User: What is the target, and where does the binder sit on it?

Model: The target is a ribonuclease HI family protein, or possibly one domain of it; enzymes of this family cut the RNA strand of RNA-DNA hybrids. The site combines helices, loops and a little strand, with exposed hydrophobic side chains among polar and charged ones.

User: The target sequence is: MIVIYFDGACEPTNPKGIATYGFVIYKDGKKIGQGKGLACKPFSWKASNNVAEYTALIKAFEFVKNKGLKDKIVVRGDSQLAIRQMQGVYSVNATRIIPLYNKAQELIKGLNVRFEWIPREKNEEADWLSHKAYEEYLDTHPEALDKIKDFLATEKQKDFMKRLKIKFDKYVGKREANRLIKRKLKKKI

The starting design, a 66-residue minibinder, is: QVNFGSRKDRQDFLDRLLRKKNLGLSDEDEDMLSRILDAFARDEMDDLDDDEIQRFLRRLYKKYMK

This is the structural model for those sequences.
């Protein structure tokens, strides 16, 4: 049995941010592959969380197809919309998603595939991969980092998070920083 | 007028809306719907503004369900 974990992200804005994907593939409990990268050109009209989610699925299915794997496949992700659309429960209505949905369905044609929603905390490996792709892109593209600098956490926010002993990513955004701070203070109250 | 105050009424509406074909949802509306669905699945609705959610759902109801 093959198990696929997938995740997509679009930061620091959605849409029109930097859309990234991550996936991990297990066969009979053993990791046999993983991938991460950009889902599309950064800051393009196509850049969104949902595009990134579908790109992760497509890349994972291409891996399975290229390996000639015919095993029963279970696909796990933390997007209700993507999972239910791939299950055929929800319709696909966004023009930028329709071609990605069609490609994902074509890639699994003739395969035994089941889609399963999982909470974010059970999808940590795929989530880490998508965020790692984001970090690597910004590390190697100072022009992109300069373009998004006003969305990133301020030095005051980062100093406050350090004092509260909150763990945060290298390029944490202002909104996520606020969320982490509020969550920490709510626990102390 | 449709009441989106209860979790069940919101879930039922979202389920019926997202089963409809050829809605022509904007990218922004689809992204917001995905965010709301994920909040329901994670029991994190408190992280969202309740009045904003109700106004958004009522706007979608008028646009797509009437």
């Amino acid at each position: 049995m093959i198990v696929i974990y997938f995740d997509g992200a679009c930061e620091p804005t959605n849409p029109k941010g930097i859309a990234t994907y991550g996936f991990v593939i297990y066969k009979d409990g053993k990791k046999i592959g993983q991938g991460k990268g950009l889902a599309c050109k950064p800051f393009s009209w196509k850049a969104s969380n949902n595009v990134a989610e579908y790109t992760a699925l497509i890349k994972a299915f291409e891996f399975v197809k290229n390996k000639g794997l015919k095993d029963k496949i279970v696909v796990r992700g933390d997007s209700q919309l993507a999972i239910r659309q791939m299950q055929g429960v929800y319709s696909v209505n966004a023009t930028r998603i329709i071609p990605l949905y069609n490609k994902a369905q074509e890639l699994i044609k003739g395969l035994n595939v089941r889609f399963e929603w999982i909470p974010r905390e059970k999808n940590e490996e795929a989530d880490w991969l998508s965020h790692k792709a984001y970090e690597e892109y910004l590390d190697t593209h100072p022009e992109a980092l300069d373009k998004i600098k006003d969305f990133l956490a301020t030095e005051k926010q980062k100093d406050f998070m350090k004092r509260l002993k909150i763990k945060f990513d290298k390029y944490v955004g202002k909104r996520e920083a606020n969320r982490l701070i509020k969550r920490k203070l709510k626990k102390k109250i | 007028q449709v009441n989106f105050g209860s979790r069940k009424d919101r879930q039922d509406f979202l389920d019926r809306l997202l089963r409809k074909k050829n809605l022509g949802l904007s990218d922004e509306d689809e992204d917001m719907l995905s965010r709301i669905l994920d909040a329901f699945a994670r029991d994190e609705m408190d992280d969202l503004d309740d009045d904003e959610i109700q106004r958004f759902l009522r706007r979608l109801y008028k646009k797509y369900m009437k």

How do the two meet?

Model: All structures and binding effects here are computed from models of the complex, not measured. The binder's first helix and the loop after it lie along the target's Tyr90, Ser91 and Asn93, forming hydrogen bonds through the backbone. Its second helix runs from the target's Arg96, across Leu81 and Gln80, to Trp117 and Arg120. Each round tests a swap against the current lead, which at first is the starting design.

User: What does E28Y do, in the binder's second helix?

Model: The swap is predicted to be tolerated, with no gain, so the starting design remains the current lead. Neither Glu28 nor the tyrosine keeps up a contact with the target. An aromatic ring can bury a good deal of surface, but here it apparently finds no partner.

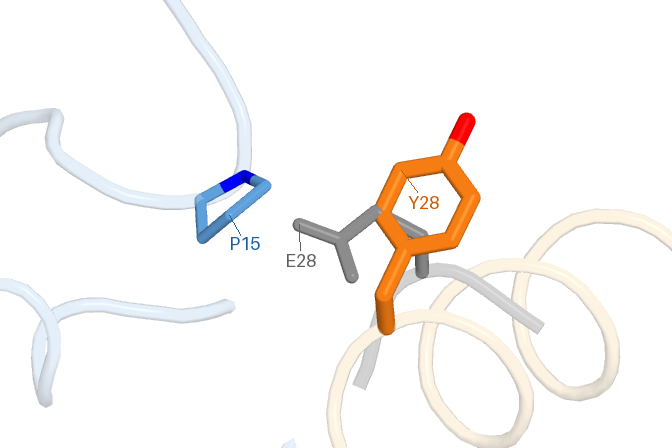
E28Y near the target's Pro15, with the old side chain in gray, the new one in orange and the target in blue. Here and below, any dashes link polar atoms that lie close in one sampled model; a bond that most other predictions lack is treated as absent in the text.

User: And G24D, in the loop between the first two helices?

Model: The predicted effect is neutral, and Gly24 stays. The glycine only grazes the target's Asn93, and the aspartate makes no lasting contact at all. Glycine often allows turns that other residues cannot make, but this loop seems able to accept a side chain.

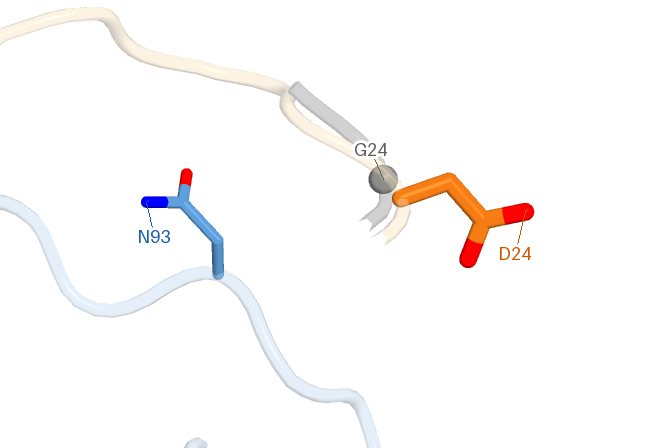
G24D, shown with the target's Asn93.

User: How does R19L fare, in the first helix?

Model: Predicted affinity is lower, so the swap is dropped. The binder's Arg19 rests against the target's Tyr90 while its backbone hydrogen-bonds to Ser91. Leucine keeps the backbone bond but leaves the ring, and new packing between the binder's Glu30 and the target's Asn50 does not compensate. A branched, nonpolar side chain may be a poor match for this spot.

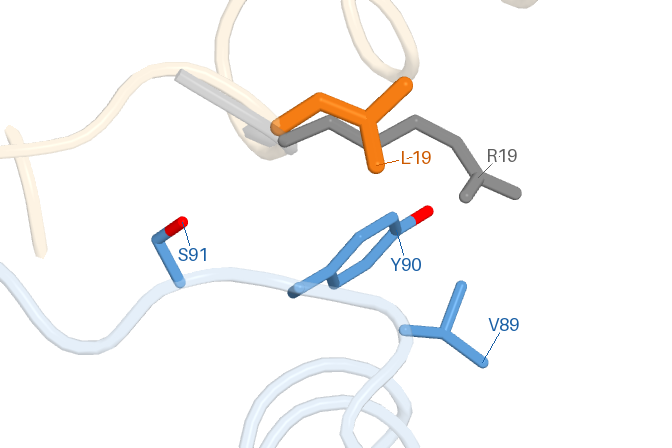
R19L beside the target's Val89, Tyr90 and Ser91.

User: What about A41M, in the second helix?

Model: It leaves predicted affinity about where it was, and the current lead is unchanged. Methionine lies against the target's Gln80 and Trp117, just as Ala41 does. Elsewhere, the binder's Leu18 gains contact with the target's Leu81, while the binder's Asp38 loses its hydrogen bond to the Gln80 backbone. The flexible chain seems to fit, but its extra bulk brings no net benefit.

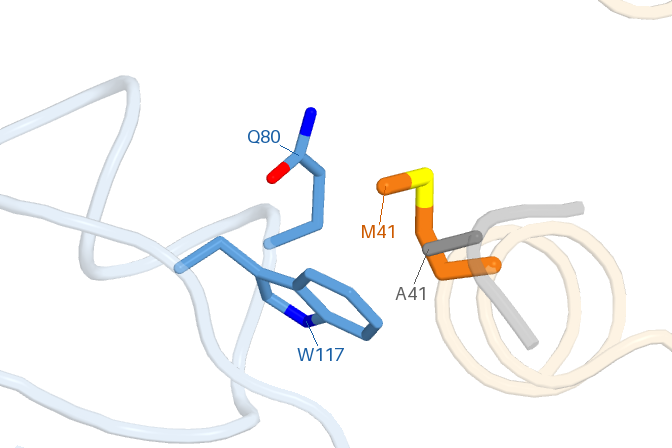
A41M with the target's Gln80 and Trp117.

User: What happens with L18I, in the first helix?

Model: This swap is predicted to destabilize the complex, and Leu18 is kept. Both residues sit against the target's Tyr90 and share a backbone-to-backbone hydrogen bond with Ser91. The losses are in the binder's second helix, where Asp31 gives up its hydrogen bond to the target's Asn50 and Ser34 moves off the target's Leu81. Isoleucine branches closer to the backbone, which may alter how the helices settle together on the target.

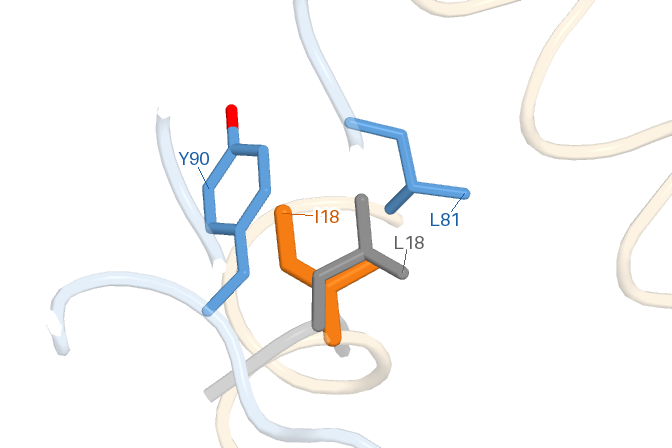
L18I alongside the target's Leu81 and Tyr90.

User: How does R19Q compare with the current lead?

Model: It is computed to be neither favorable nor unfavorable, and is not carried forward. Glutamine keeps the backbone hydrogen bond to the target's Ser91 and loses arginine's contact with Tyr90, although the binder's Leu37 now reaches that ring. Since leucine loses the same contact, that loss alone is unlikely to explain its lower predicted affinity.

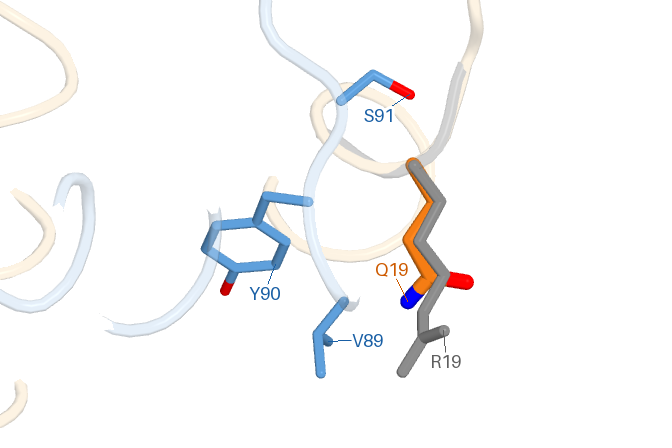
R19Q near the target's Val89, Tyr90 and Ser91.

User: And R19K?

Model: Lysine is predicted to be tolerated, without displacing Arg19. It too holds the backbone bond to the target's Ser91 and lets go of Tyr90, this time with no gain elsewhere. Taken together, the variants suggest that this position suits a long, polar-tipped side chain, charged or not.

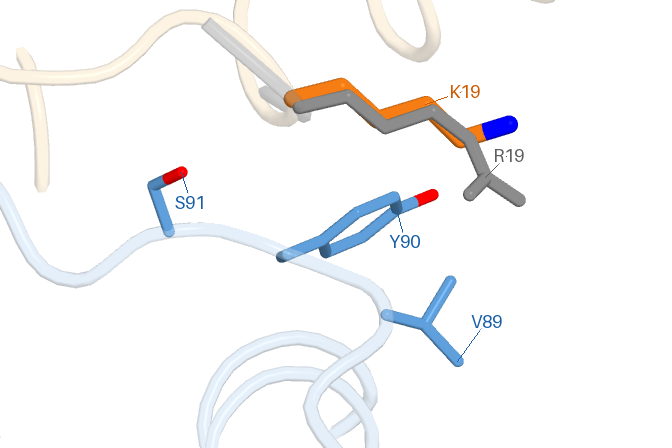
R19K next to the target's Val89, Tyr90 and Ser91.

User: What comes of K21A, in the loop?

Model: Predicted affinity is essentially unchanged, so the current lead stands. The binder's Lys21 only brushes the target's Ser91 and Asn93, and alanine still brushes Ser91. Removing both the charge and most of the side chain at no evident cost suggests that the lysine contributes little.

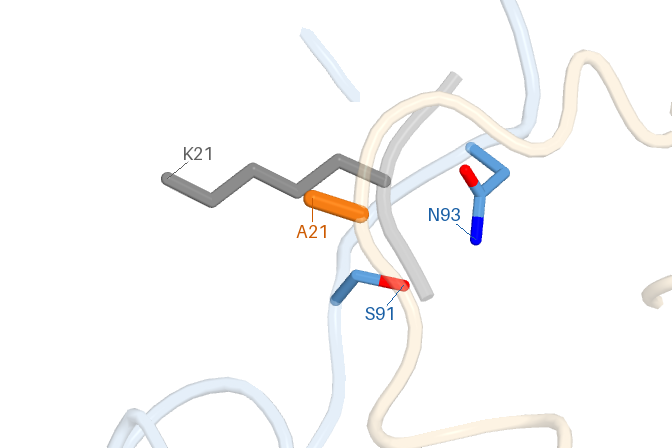
K21A with the target's Ser91 and Asn93.

User: What is the effect of D38S, in the second helix?

Model: The predicted effect is negative, and Asp38 stays. The aspartate hydrogen-bonds to the backbone of the target's Gln80, whereas the shorter, uncharged serine holds on to nothing. The binder also loses the hydrogen bonds from Arg19 to the target's Ser91 and from Asp31 to Asn50, along with Ser34's contact with Leu81.

Its Leu18 does reach the target's Leu81, and its Asp27 bonds to Thr95, but these gains fall short. The Gln80 bond is probably not the whole story, since A41M loses it without a predicted penalty; the wider rearrangement may matter too.

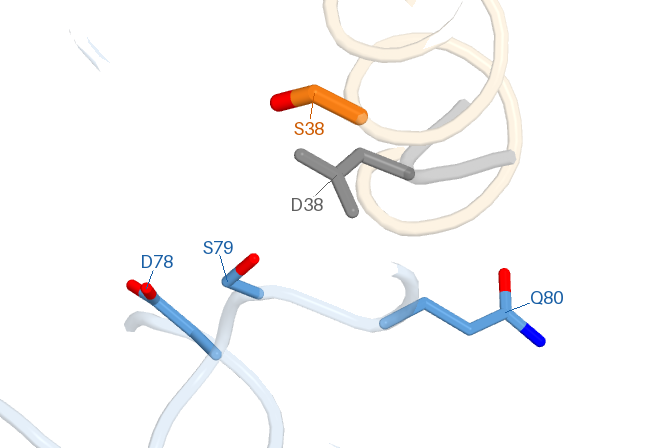
D38S by the target's Asp78, Ser79 and Gln80.

User: What does R42Y do, further along that helix?

Model: The swap is computed to be neutral and is not kept. The binder's Arg42 forms a salt bridge with the target's Asp78, but it also lies against Arg120, putting like charges close together. Tyrosine removes both the bridge and the repulsion, spreads over the target's Trp117, Pro119 and Arg120, and hydrogen-bonds to the Arg120 backbone. The binder's Glu44 also forms a salt bridge with Arg120. The gains and losses appear to cancel.

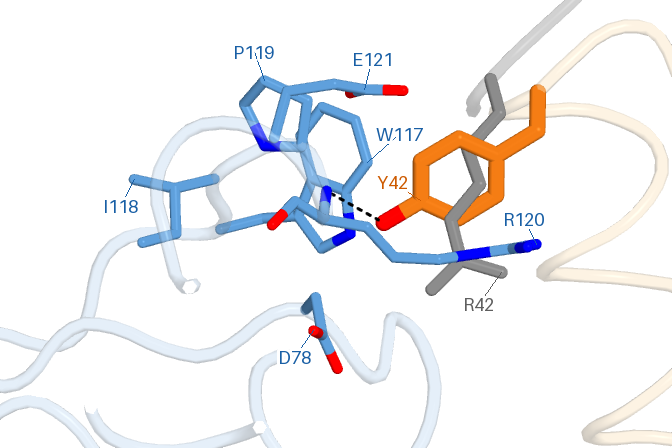
R42Y among the target's Asp78, Trp117, Pro119 and Arg120.

User: And R42Q?

Model: It is predicted to stabilize the complex, and this design becomes the current lead. Glutamine gives up arginine's salt bridge to the target's Asp78, nestles against Pro119 and Arg120, and hydrogen-bonds to the Arg120 backbone. The binder's Glu44 again pairs with Arg120.

Relief of charge repulsion plausibly helps, but tyrosine offers that too, along with the same kinds of bond. The slimmer amide may simply fit better than a ring, though the contacts do not settle the difference.

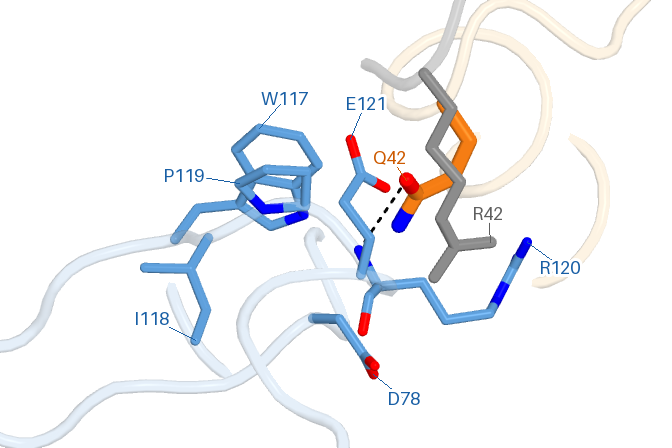
R42Q among the target's Asp78, Trp117, Pro119 and Arg120.

User: What about F40L, in the second helix?

Model: Predicted affinity is higher, so the current lead now carries F40L/R42Q. Neither Phe40 nor the leucine has a sustained contact with the target. The binder even loses Arg19's packing against the target's Tyr90 and Lys20's backbone hydrogen bond to Asn93, so the contacts do not explain the gain. A smaller hydrophobic residue might let the binder's own helices sit together differently, but that is conjecture.

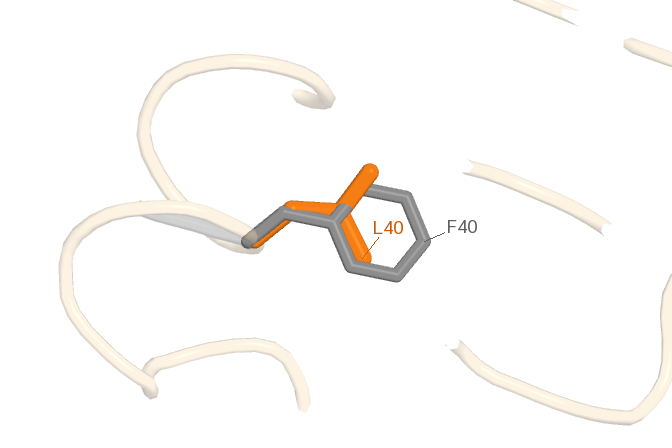
F40L, with no target residue close enough to be drawn.

User: How does L25I turn out, in the loop?

Model: The computed effect is negligible, and Leu25 remains. Leucine and isoleucine both lean on the target's Asn93. Unlike position 18 in the first helix, this loop position seems indifferent to where the side chain branches.

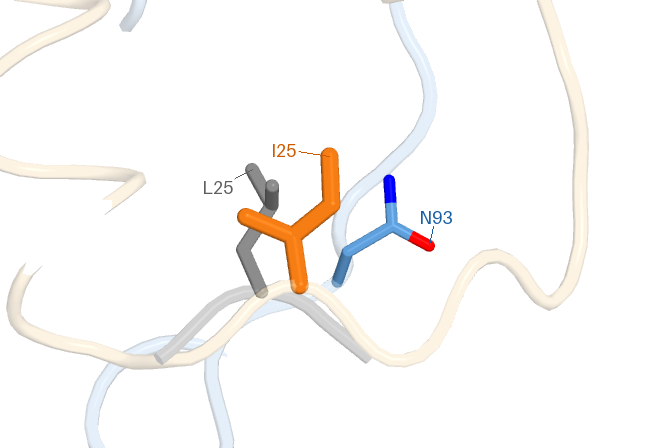
L25I with the target's Asn93.

User: What does A41L do?

Model: It is predicted to be damaging, so Ala41 is retained. Leucine meets the same target residues as alanine, Gln80 and Trp117, but its neighbors shift. The binder's Gln42 loses the contact it has with Trp117 in the current lead, and its Leu37 trades the target's Tyr90 for Gln80. The binder's Arg19 regains Tyr90 and its Asp27 bonds to the Arg96 backbone, without offsetting the cost.

Branched leucine may crowd a spot where methionine can bend away. However, methionine was tried in the starting design, so the comparison is imperfect.

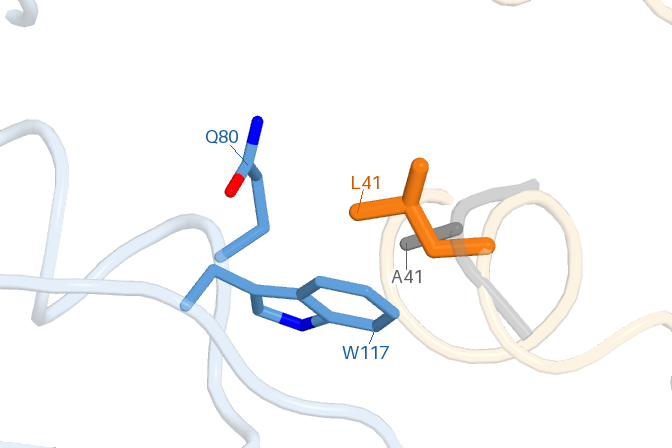
A41L beside the target's Gln80 and Trp117.

User: And D46E, in the loop after the second helix?

Model: No real change in affinity is predicted, and the current lead keeps Asp46. The aspartate has no persistent partner on the target. The longer glutamate forms salt bridges with the target's Arg183 and Lys186, lies against Lys186, and makes a backbone hydrogen bond to Lys182. Meanwhile, the binder's Glu44 loses its own bridge to Arg183. The acids may be competing for that arginine, and exposed salt bridges often add little because water already solvates the charges.

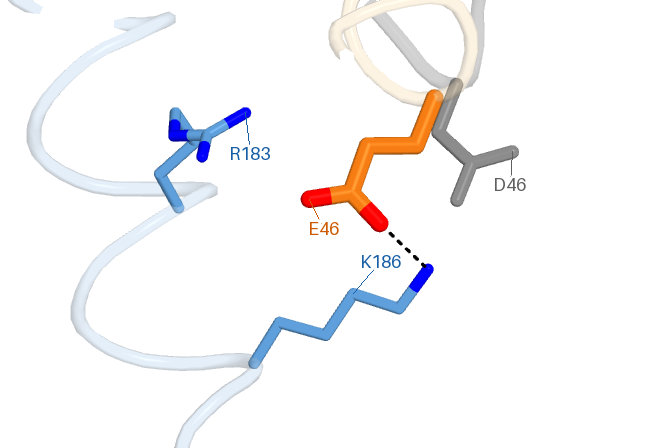
D46E with the target's Arg183 and Lys186.

User: What happens with G24H?

Model: Histidine is predicted to be tolerated but offers no advantage, so Gly24 stays. Like glycine, it only skims the target's Asn93. The binder's Leu18 gains a backbone hydrogen bond to the target's Ser91, while its Leu23 loses one to Asn93. As with aspartate, the side chain seems to find little to engage.

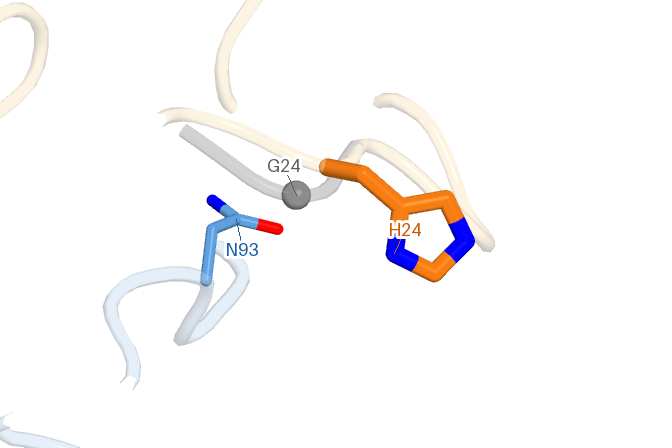
G24H near the target's Asn93.

User: Which design comes out best overall?

Model: The one carrying F40L/R42Q. Its predicted binding is far better than that of the starting design, and its interface is modelled with confidence.

Its sequence is: QVNFGSRKDRQDFLDRLLRKKNLGLSDEDEDMLSRILDALAQDEMDDLDDDEIQRFLRRLYKKYMK

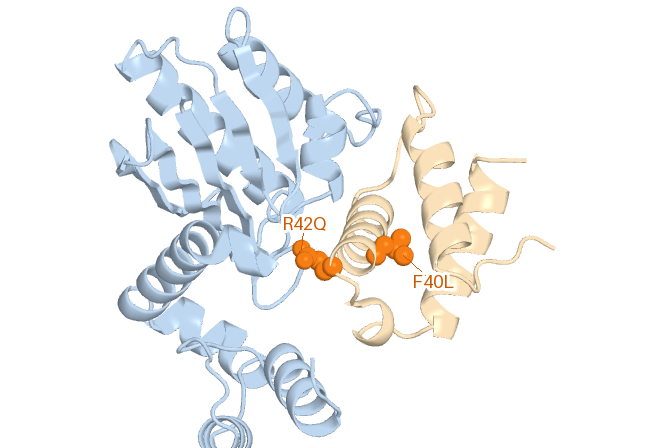
The whole final complex, with the target in pale blue, the binder in pale orange and the F40L/R42Q side chains as orange spheres.

User: So what does this target want from a binder?

Model: The predictions favor a nonpolar center with polar anchors around it. The binder's Leu18 and Leu37 cover the target's Tyr90, with Leu37 and Ser34 against Leu81, while a small Ala41 fits by Gln80 and Trp117. Backbone hydrogen bonds from the binder's Leu18, Lys20 and Leu23 hold the target's Ser91 and Asn93, and Asp38 bonds to the Gln80 backbone.

Acidic binder residues meet the target's arginines: Asp15 pairs with Arg84, Asp27 and Asp31 with Arg96, Glu44 with Arg120 and Arg183, and Asp47 with Arg179, though none of these is tested by a swap of its own. Beside the target's Arg120, the models prefer a neutral glutamine at binder position 42 to arginine or tyrosine. They also favor leucine over phenylalanine at 40, away from the interface, and a long polar side chain at 19.

The swaps tried at binder positions 21, 24, 25, 28 and 46 make little predicted difference. The predictions argue against isoleucine at 18, leucine at 19 or 41, and serine at 38.